# A nanobody against Replication factor A protein 3

Our starting design was a 113-residue nanobody that sat on Scheffersomyces Replication factor A protein 3 using all three CDR loops and part of its framework. All the structures and binding outcomes here were computed, not measured.

Target: MNAMSIRVDATRLQQFQGKVVRVMGRCELFNTNDMRGKLESNGPIPIKSPSQILEAGKNYEIIGRIGSGDDLTVQVYTMTELSDDFNLEVAKKLVDFVHKVPELFYTT

Starting nanobody: DVQLQASGGGSVQAGGSLRLSCVASQNVTDFALMGWYRQVPGSQRERVALIVVTKIIYAGSVEGRFTISRDNAKNSIYLQMNNLKPEDSAVYYCRALDIDTYWGQGTQVTVSS

Folding the sequences together gives this model.
Amino acid sequence: MNAMSIRVDATRLQQFQGKVVRVMGRCELFNTNDMRGKLESNGPIPIKSPSQILEAGKNYEIIGRIGSGDDLTVQVYTMTELSDDFNLEVAKKLVDFVHKVPELFYTT
Amino acid sequence: DVQLQASGGGSVQAGGSLRLSCVASQNVTDFALMGWYRQVPGSQRERVALIVVTKIIYAGSVEGRFTISRDNAKNSIYLQMNNLKPEDSAVYYCRALDIDTYWGQGTQVTVSS
């Protein structure tokens, strides 16, 4: 069982299409009519969350699968609300760091 | 809703150039993806050139000949098409991905031998 998901932000969505990824970001909007929304995580990330509602203005860590075929929408599997004080700039730096030394965090 | 207005198509001889434009109804930095696709009758739309946040991706058949660019102040993207070939003839569509995908109206490009 693979217990570790690759951390990404918006700038890495295309690179990891089709993969299960971990994202930290702020929900910018969420439409409960179609259960779709957008996170801000060093850029915009479209999401669909078929069973879980996110609230605009709140911070989340989600695990989900990036679409394929030029569909960058992340389908949310699980989510955890983060503190309102969570520092998303630190989250950006974490993503940059783990991808500079992927051997320490991820195995291909 | 996002509205996309594509323009700049036309007829040219092989070896010629065209520049396509697509104006969006909102800030283009709001989109996770924006770019150009093309469709020949009887086929699915195929990717030509995309801007994915900070990365630019080209189809192999157009790399080196086409250049996509973005002007955030004008809410626009462009496709500069140089050294056009008859195989480039198609209807070109701009696309933007916000929470949903939006398509512009197509603009016809016709390249004659």
């Amino acid at each position: 069982m693979n217990a570790m998901s690759i951390r990404v932000d918006a700038t890495r969505l295309q690179q990891f299409q089709g993969k299960v990824v971990r994202v930290m970001g702020r929900c910018e909007l969420f439409n409960t009519n179609d259960m779709r929304g957008k996170l801000e995580s060093n850029g915009p990330i479209p999401i669909k969350s078929p069973s879980q509602i996110l609230e605009a203005g709140k911070n989340y860590e989600i695990i989900g699968r990036i679409g394929s075929g030029d569909d960058l929408t992340v389908q949310v599997y699980t989510m955890t609300e983060l503190s309102d004080d969570f520092n998303l700039e630190v989250a950006k730096k974490l993503v940059d760091f783990v991808h500079k030394v992927p051997e320490l965090f991820y195995t291909t | 809703d996002v509205q996309l207005q594509a323009s700049g198509g036309g007829s040219v001889q092989a070896g010629g150039s065209l520049r396509l434009s697509c104006v969006a109804s909102q800030n283009v930095t709001d989109f996770a993806l924006m770019g150009w696709y093309r469709q020949v009758p009887g086929s699915q739309r195929e990717r030509v050139a995309l801007i994915v946040v900070t990365k630019i991706i080209y189809a192999g058949s157009v790399e080196g000949r086409f250049t996509i660019s973005r002007d955030n102040a004008k809410n626009s993207i462009y496709l500069q098409m140089n050294n056009l070939k008859p195989e480039d003839s198609a209807v070109y569509y701009c696309r933007a991905l916000d929470i949903d995908t939006y398509w512009g109206q197509g603009t016809q490009v016709t390249v004659s031998s």

Numbering runs sequentially along each chain, without an antibody scheme. The nanobody's Tyr37, Arg47 and Arg95 gathered around Asp70, in a target loop. From CDR3, Leu97 lay against target Pro46 and Leu72, Ile99 rested on target Leu29 and Gly37, and Asp98 and Asp100 formed salt bridges with target Lys38 and Arg36, respectively. Each variant was built on the best design so far and compared with it.

## Threonine 101 to isoleucine

This CDR3 replacement was expected to enhance affinity, and it was carried forward. Threonine had made no steady contact, while isoleucine grazed target Asp71. The nanobody's Leu33 and Leu97 gained contacts with target Asp70 and Asp71, although its Asp100 lost the salt bridge. Perhaps the larger, nonpolar side chain helped seat the loop.

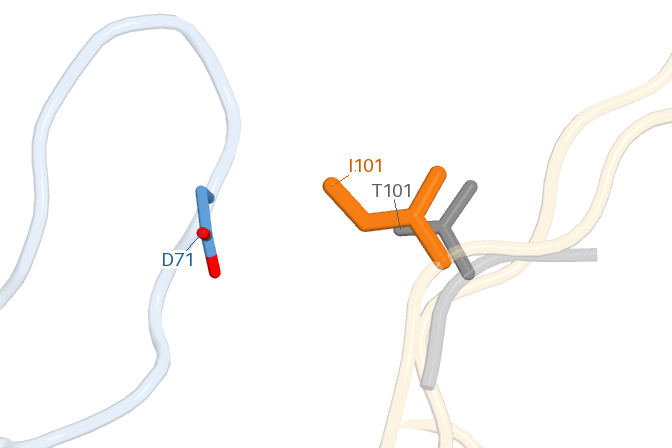
Threonine 101 to isoleucine beside target Asp71, with the old side chain gray, the new one orange and target residues blue. The close-ups each come from a single predicted structure, whose polar contacts are dashed; the discussion ignores those that don't recur across predictions.

## Leucine 33 to phenylalanine, isoleucine 57 to leucine, isoleucine 99 to phenylalanine

Together, these replacements brought a large predicted loss. Leu33 had touched target Asp70 and Leu72, Ile57 the target's helical Gln14, and Ile99 its strands. The variant had no reliable placement. The rings may have crowded the interface, but we cannot single out one change.

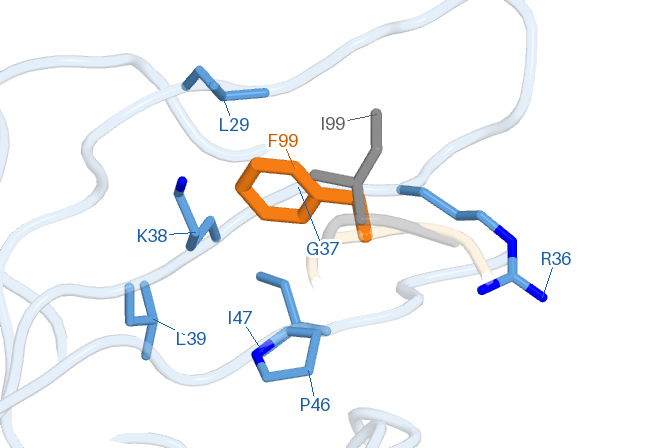
Isoleucine 99 to phenylalanine, overlaid on the earlier pose near target Leu29, Gly37 and Lys38.

## Aspartate 98 to tyrosine

With tyrosine at this CDR3 position, the modelled interaction got stronger, so it stayed. Aspartate had paired with target Lys38, whereas the ring lay against both Lys38 and Leu29. Meanwhile, the nanobody's Asp30 took over the salt bridge, so the design apparently added packing without sacrificing charge pairing.

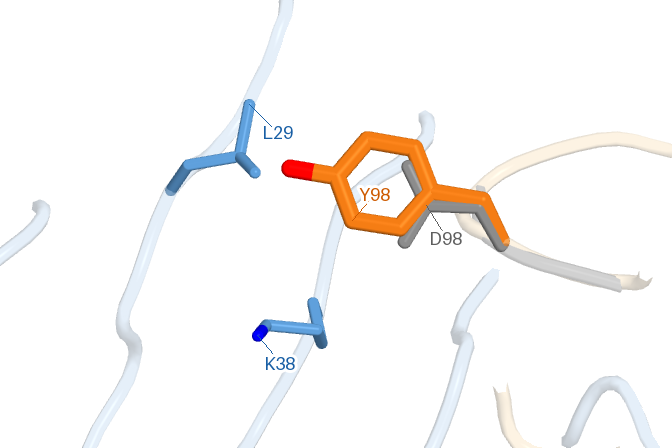
Aspartate 98 to tyrosine beside target Leu29 and Lys38.

## Leucine 97 to proline

Proline here was computed to be strongly unfavorable. Leucine had nestled against target Pro46, Asp71 and Leu72, and without it no dependable pose emerged. Proline has less reach and restricts the backbone, which may have distorted CDR3.

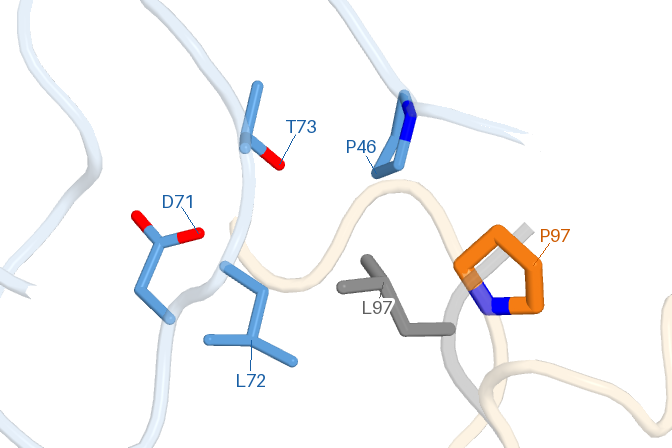
Leucine 97 to proline near target Pro46, Asp71, Leu72 and Thr73.

## Aspartate 30 to arginine, phenylalanine 31 to valine, leucine 97 to tyrosine

This combination was expected to reduce affinity sharply, and its position on the target was uncertain. Arginine put a positive charge where Asp30 had paired with target Lys38, valine replaced a ring that skimmed target Pro44, and tyrosine added bulk at Leu97's site. Any of these could have contributed.

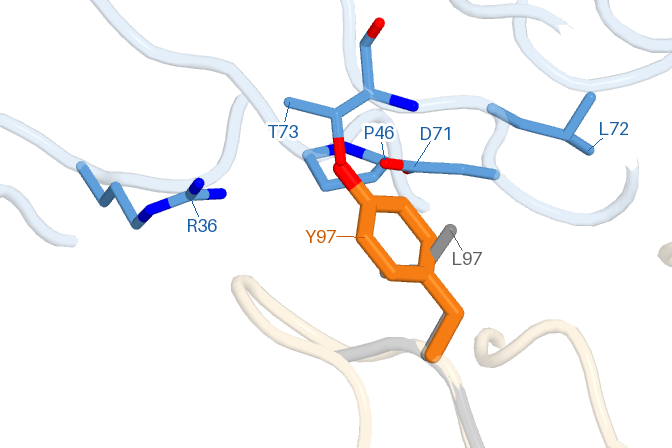
Leucine 97 to tyrosine, overlaid on the earlier pose near target Pro46, Asp71 and Leu72.

## Tyrosine 98 to threonine

When we come back to position 98 with threonine, we find that the modelled interaction got much weaker, with no trustworthy pose. Threonine presumably offered neither tyrosine's broad surface against target Leu29 and Lys38 nor the original aspartate's charge.

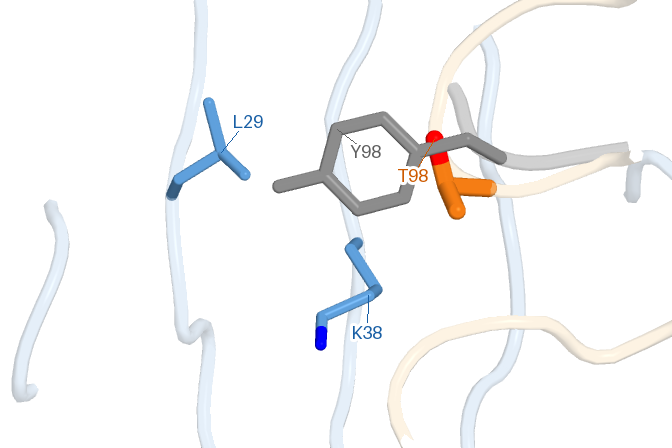
Tyrosine 98 to threonine, overlaid on the earlier pose near target Leu29 and Lys38.

## Leucine 33 to arginine

Arginine at this CDR1 position gave a large predicted loss. Leucine had rested on target Asp70 and Leu72, so you might have expected a new salt bridge. Instead, the variant could not be placed reliably, perhaps because a long, cationic side chain fitted poorly so close to the nanobody's other arginines.

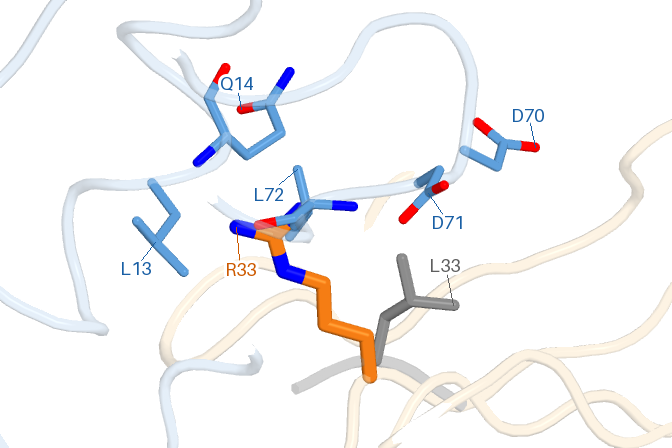
Leucine 33 to arginine, overlaid on the earlier pose near target Asp70, Asp71 and Leu72.

## Arginine 95 to tyrosine

This replacement was computed to be highly unfavorable and left the pose unresolved. Arg95, in CDR3, had lain against target Asp70 and hydrogen-bonded to its backbone. A rigid, neutral ring probably could not reproduce that arrangement.

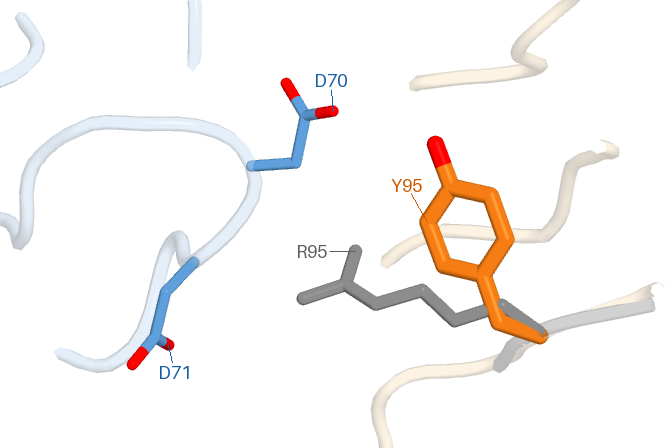
Arginine 95 to tyrosine, overlaid on the earlier pose near target Asp70 and Asp71.

## Isoleucine 101 to proline

The modelled interaction got far weaker with proline, and no convincing pose remained. Isoleucine had only brushed target Asp71, so lost contact hardly explains this. A disturbed CDR3 backbone seems more likely.

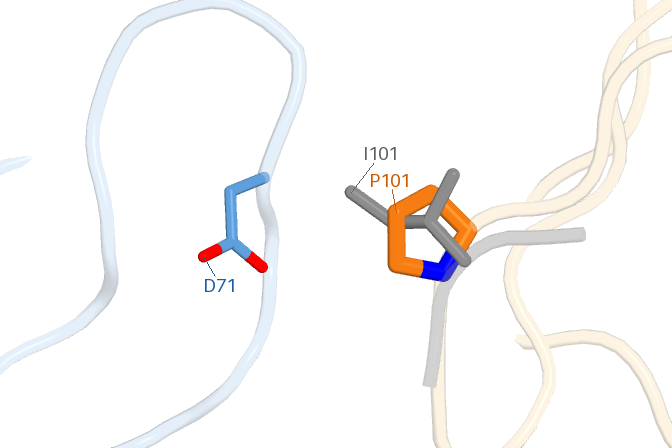
Isoleucine 101 to proline beside target Asp71.

## Aspartate 30 to serine, leucine 33 to serine, aspartate 100 to glycine

These replacements left predicted affinity about the same and were not kept. Ser30 traded the salt bridge for light contact with target Lys38 and Pro44, Ser33 lost leucine's packing, and Gly100 skimmed target Arg36 as aspartate had. Gains and losses may have cancelled.

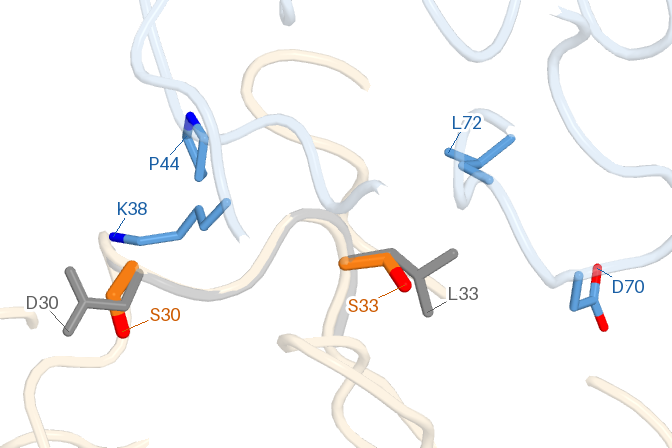
Aspartate 30 to serine and leucine 33 to serine near target Lys38, Pro44, Asp70 and Leu72.

## Leucine 50 to lysine

Lysine in CDR2 was computed to be roughly neutral, so leucine stayed. Leucine had leaned on target Asp70, while lysine formed a salt bridge with it and a hydrogen bond to target Gln14. The cost of taking a charge out of water may have offset those bonds.

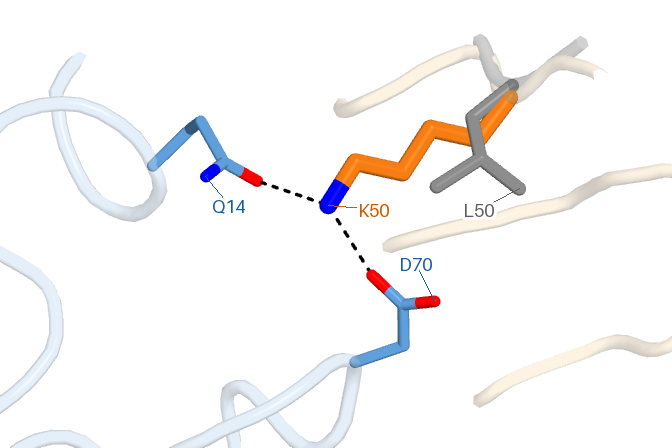
Leucine 50 to lysine beside target Gln14 and Asp70.

## Arginine 95 to serine

Serine was expected to reduce affinity greatly. Arginine's grip on target Asp70 gave way to no steady contact, and the nanobody adopted a different pose. Alongside the tyrosine result, this suggested that Arg95 anchored the interface.

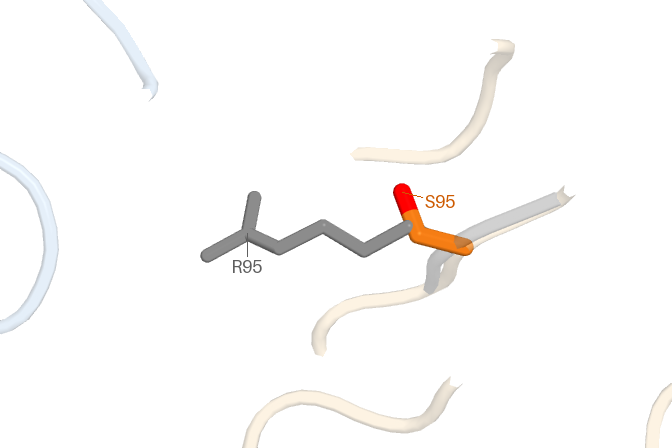
Arginine 95 to serine, with the old nanobody overlaid on the new pose and no target residue close enough to draw.

## Valine 53 to isoleucine

The modelled interaction was essentially unchanged by this CDR2 replacement, which was set aside. Isoleucine kept valine's contacts with target Ala10 and Thr11 and also reached Pro44, evidently to little effect.

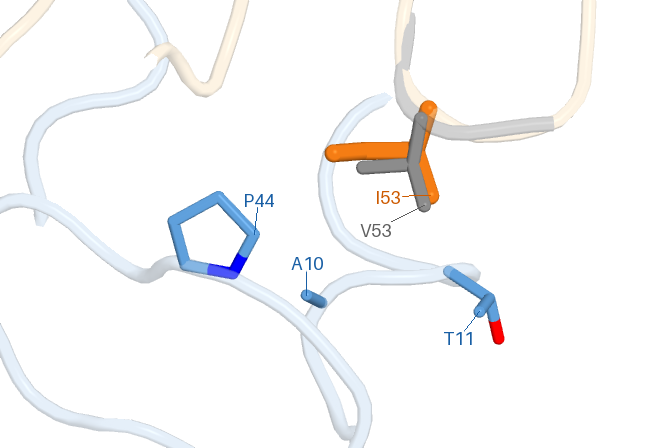
Valine 53 to isoleucine near target Ala10, Thr11 and Pro44.

## Isoleucine 99 to tyrosine

Here the result was a predicted loss. Tyrosine still covered target Leu29 and Gly37 and also lay against Asn31 and Arg36, but the backbone hydrogen bond to Arg36 disappeared, as did the nanobody's Asp30 salt bridge. The ring may have shifted the fit.

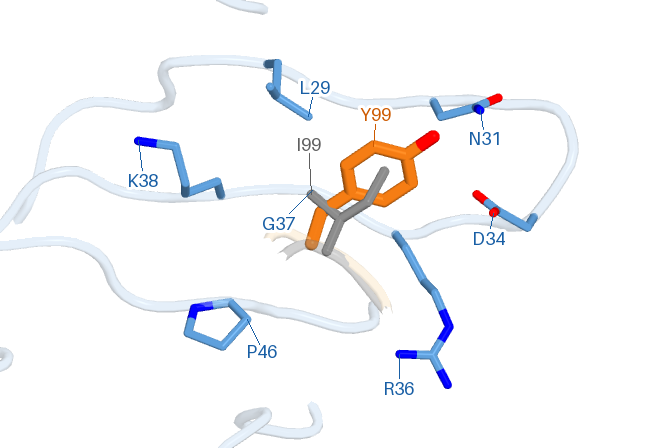
Isoleucine 99 to tyrosine near target Leu29, Asn31, Arg36 and Gly37.

## Threonine 29 to glutamate, valine 53 to glutamine, arginine 95 to lysine

This set was computed to be very unfavorable, though its contacts changed little. Glu29 still grazed target Pro44, and Gln53 still met target Ala10 and Thr11. Lys95 kept the hydrogen bond to target Asp70's backbone but lost arginine's packing, making it a plausible, unproven cause.

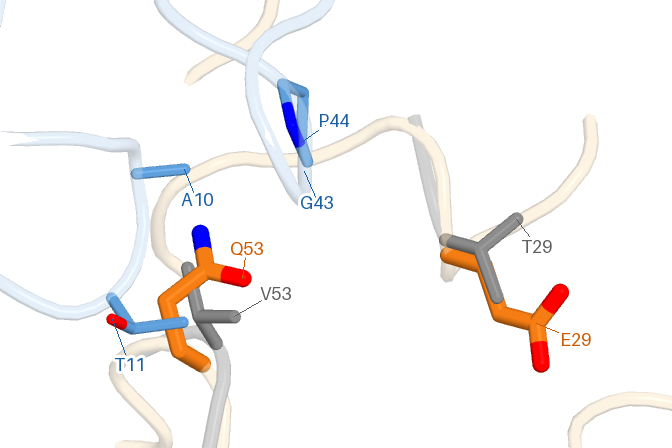
Valine 53 to glutamine and threonine 29 to glutamate near target Ala10, Thr11 and Pro44.

## Aspartate 100 to glycine

On its own, glycine was expected to enhance affinity, and it was retained. Both residues made only glancing contact with target Arg36, but neighboring Ile99 gained packing on target Lys38 while losing its backbone hydrogen bond. Glycine's flexibility may have let CDR3 settle differently.

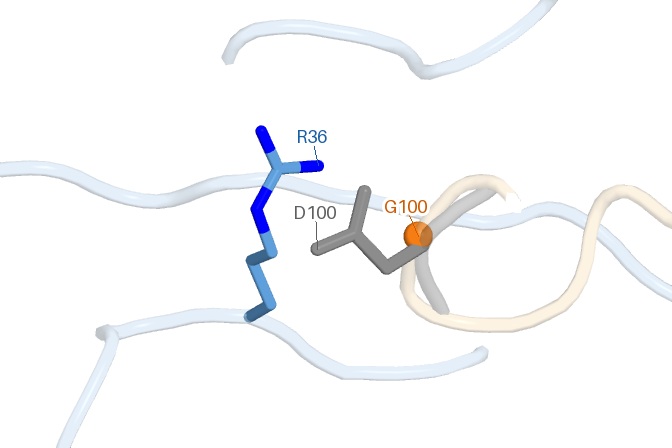
Aspartate 100 to glycine beside target Arg36.

## Leucine 33 to serine, threonine 54 to glycine, leucine 97 to glutamate

These replacements produced a predicted gain and were all kept. Ser33 retained only a light touch on target Leu72, and Gly54 gave up threonine's contact with target Thr11. Glu97 preserved leucine's packing and added hydrogen bonds to target Thr73 and the backbones of Leu72 and Thr73. Those bonds may have outweighed repulsion from target Asp71, but no variant isolated glutamate's contribution.

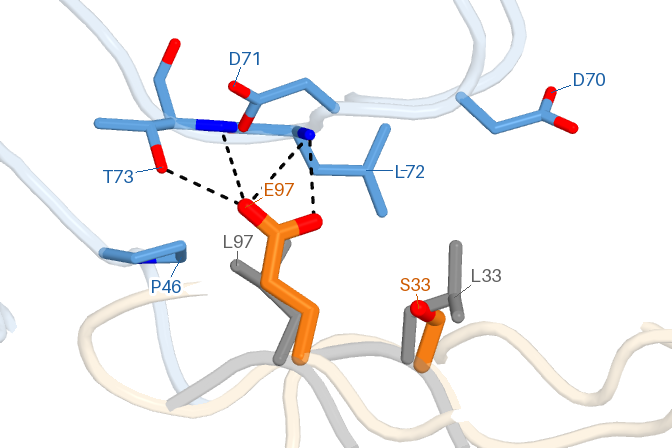
Leucine 97 to glutamate and leucine 33 to serine near target Pro46, Asp71, Leu72 and Thr73.

## The resulting design and the target's preferences

That last variant was the best overall, with a confidently modelled interface and a large predicted gain over the start. It carried Ser33, Gly54, Glu97, Tyr98, Gly100 and Ile101.

Its sequence: DVQLQASGGGSVQAGGSLRLSCVASQNVTDFASMGWYRQVPGSQRERVALIVVGKIIYAGSVEGRFTISRDNAKNSIYLQMNNLKPEDSAVYYCRAEYIGIYWGQGTQVTVSS

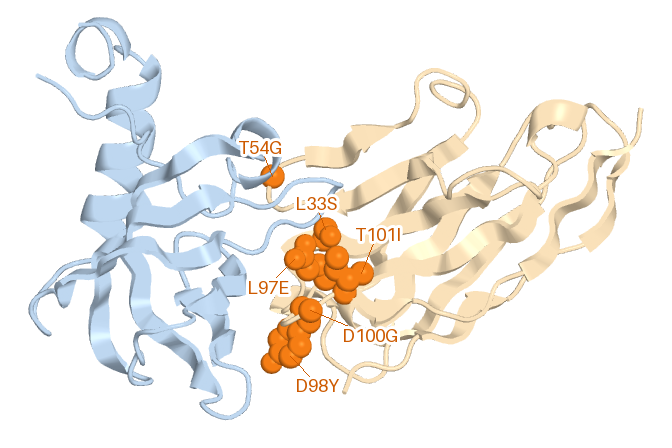
The final complex, with the target pale blue, the nanobody pale orange and side chains that differ from the start as orange spheres.

So what does this target want? The predictions favor arginine at nanobody position 95, holding target Asp70 alongside Tyr37 and Arg47. At 97, they favor a flexible side chain that packs against target Pro46 and Leu72, possibly with a tip that accepts hydrogen bonds. Along the target's strands, they favor isoleucine at 99, an acid at 30 to meet Lys38, and tyrosine at 98, although that ring was no longer among the main contacts in the final model. Glycine suits position 100, and isoleucine suits 101.

The predictions argue against proline at 97 or 101, arginine at 33, threonine at 98, a ring at 99 and giving up Arg95. Extra contacts alone, as at 50 and 53, brought no computed benefit.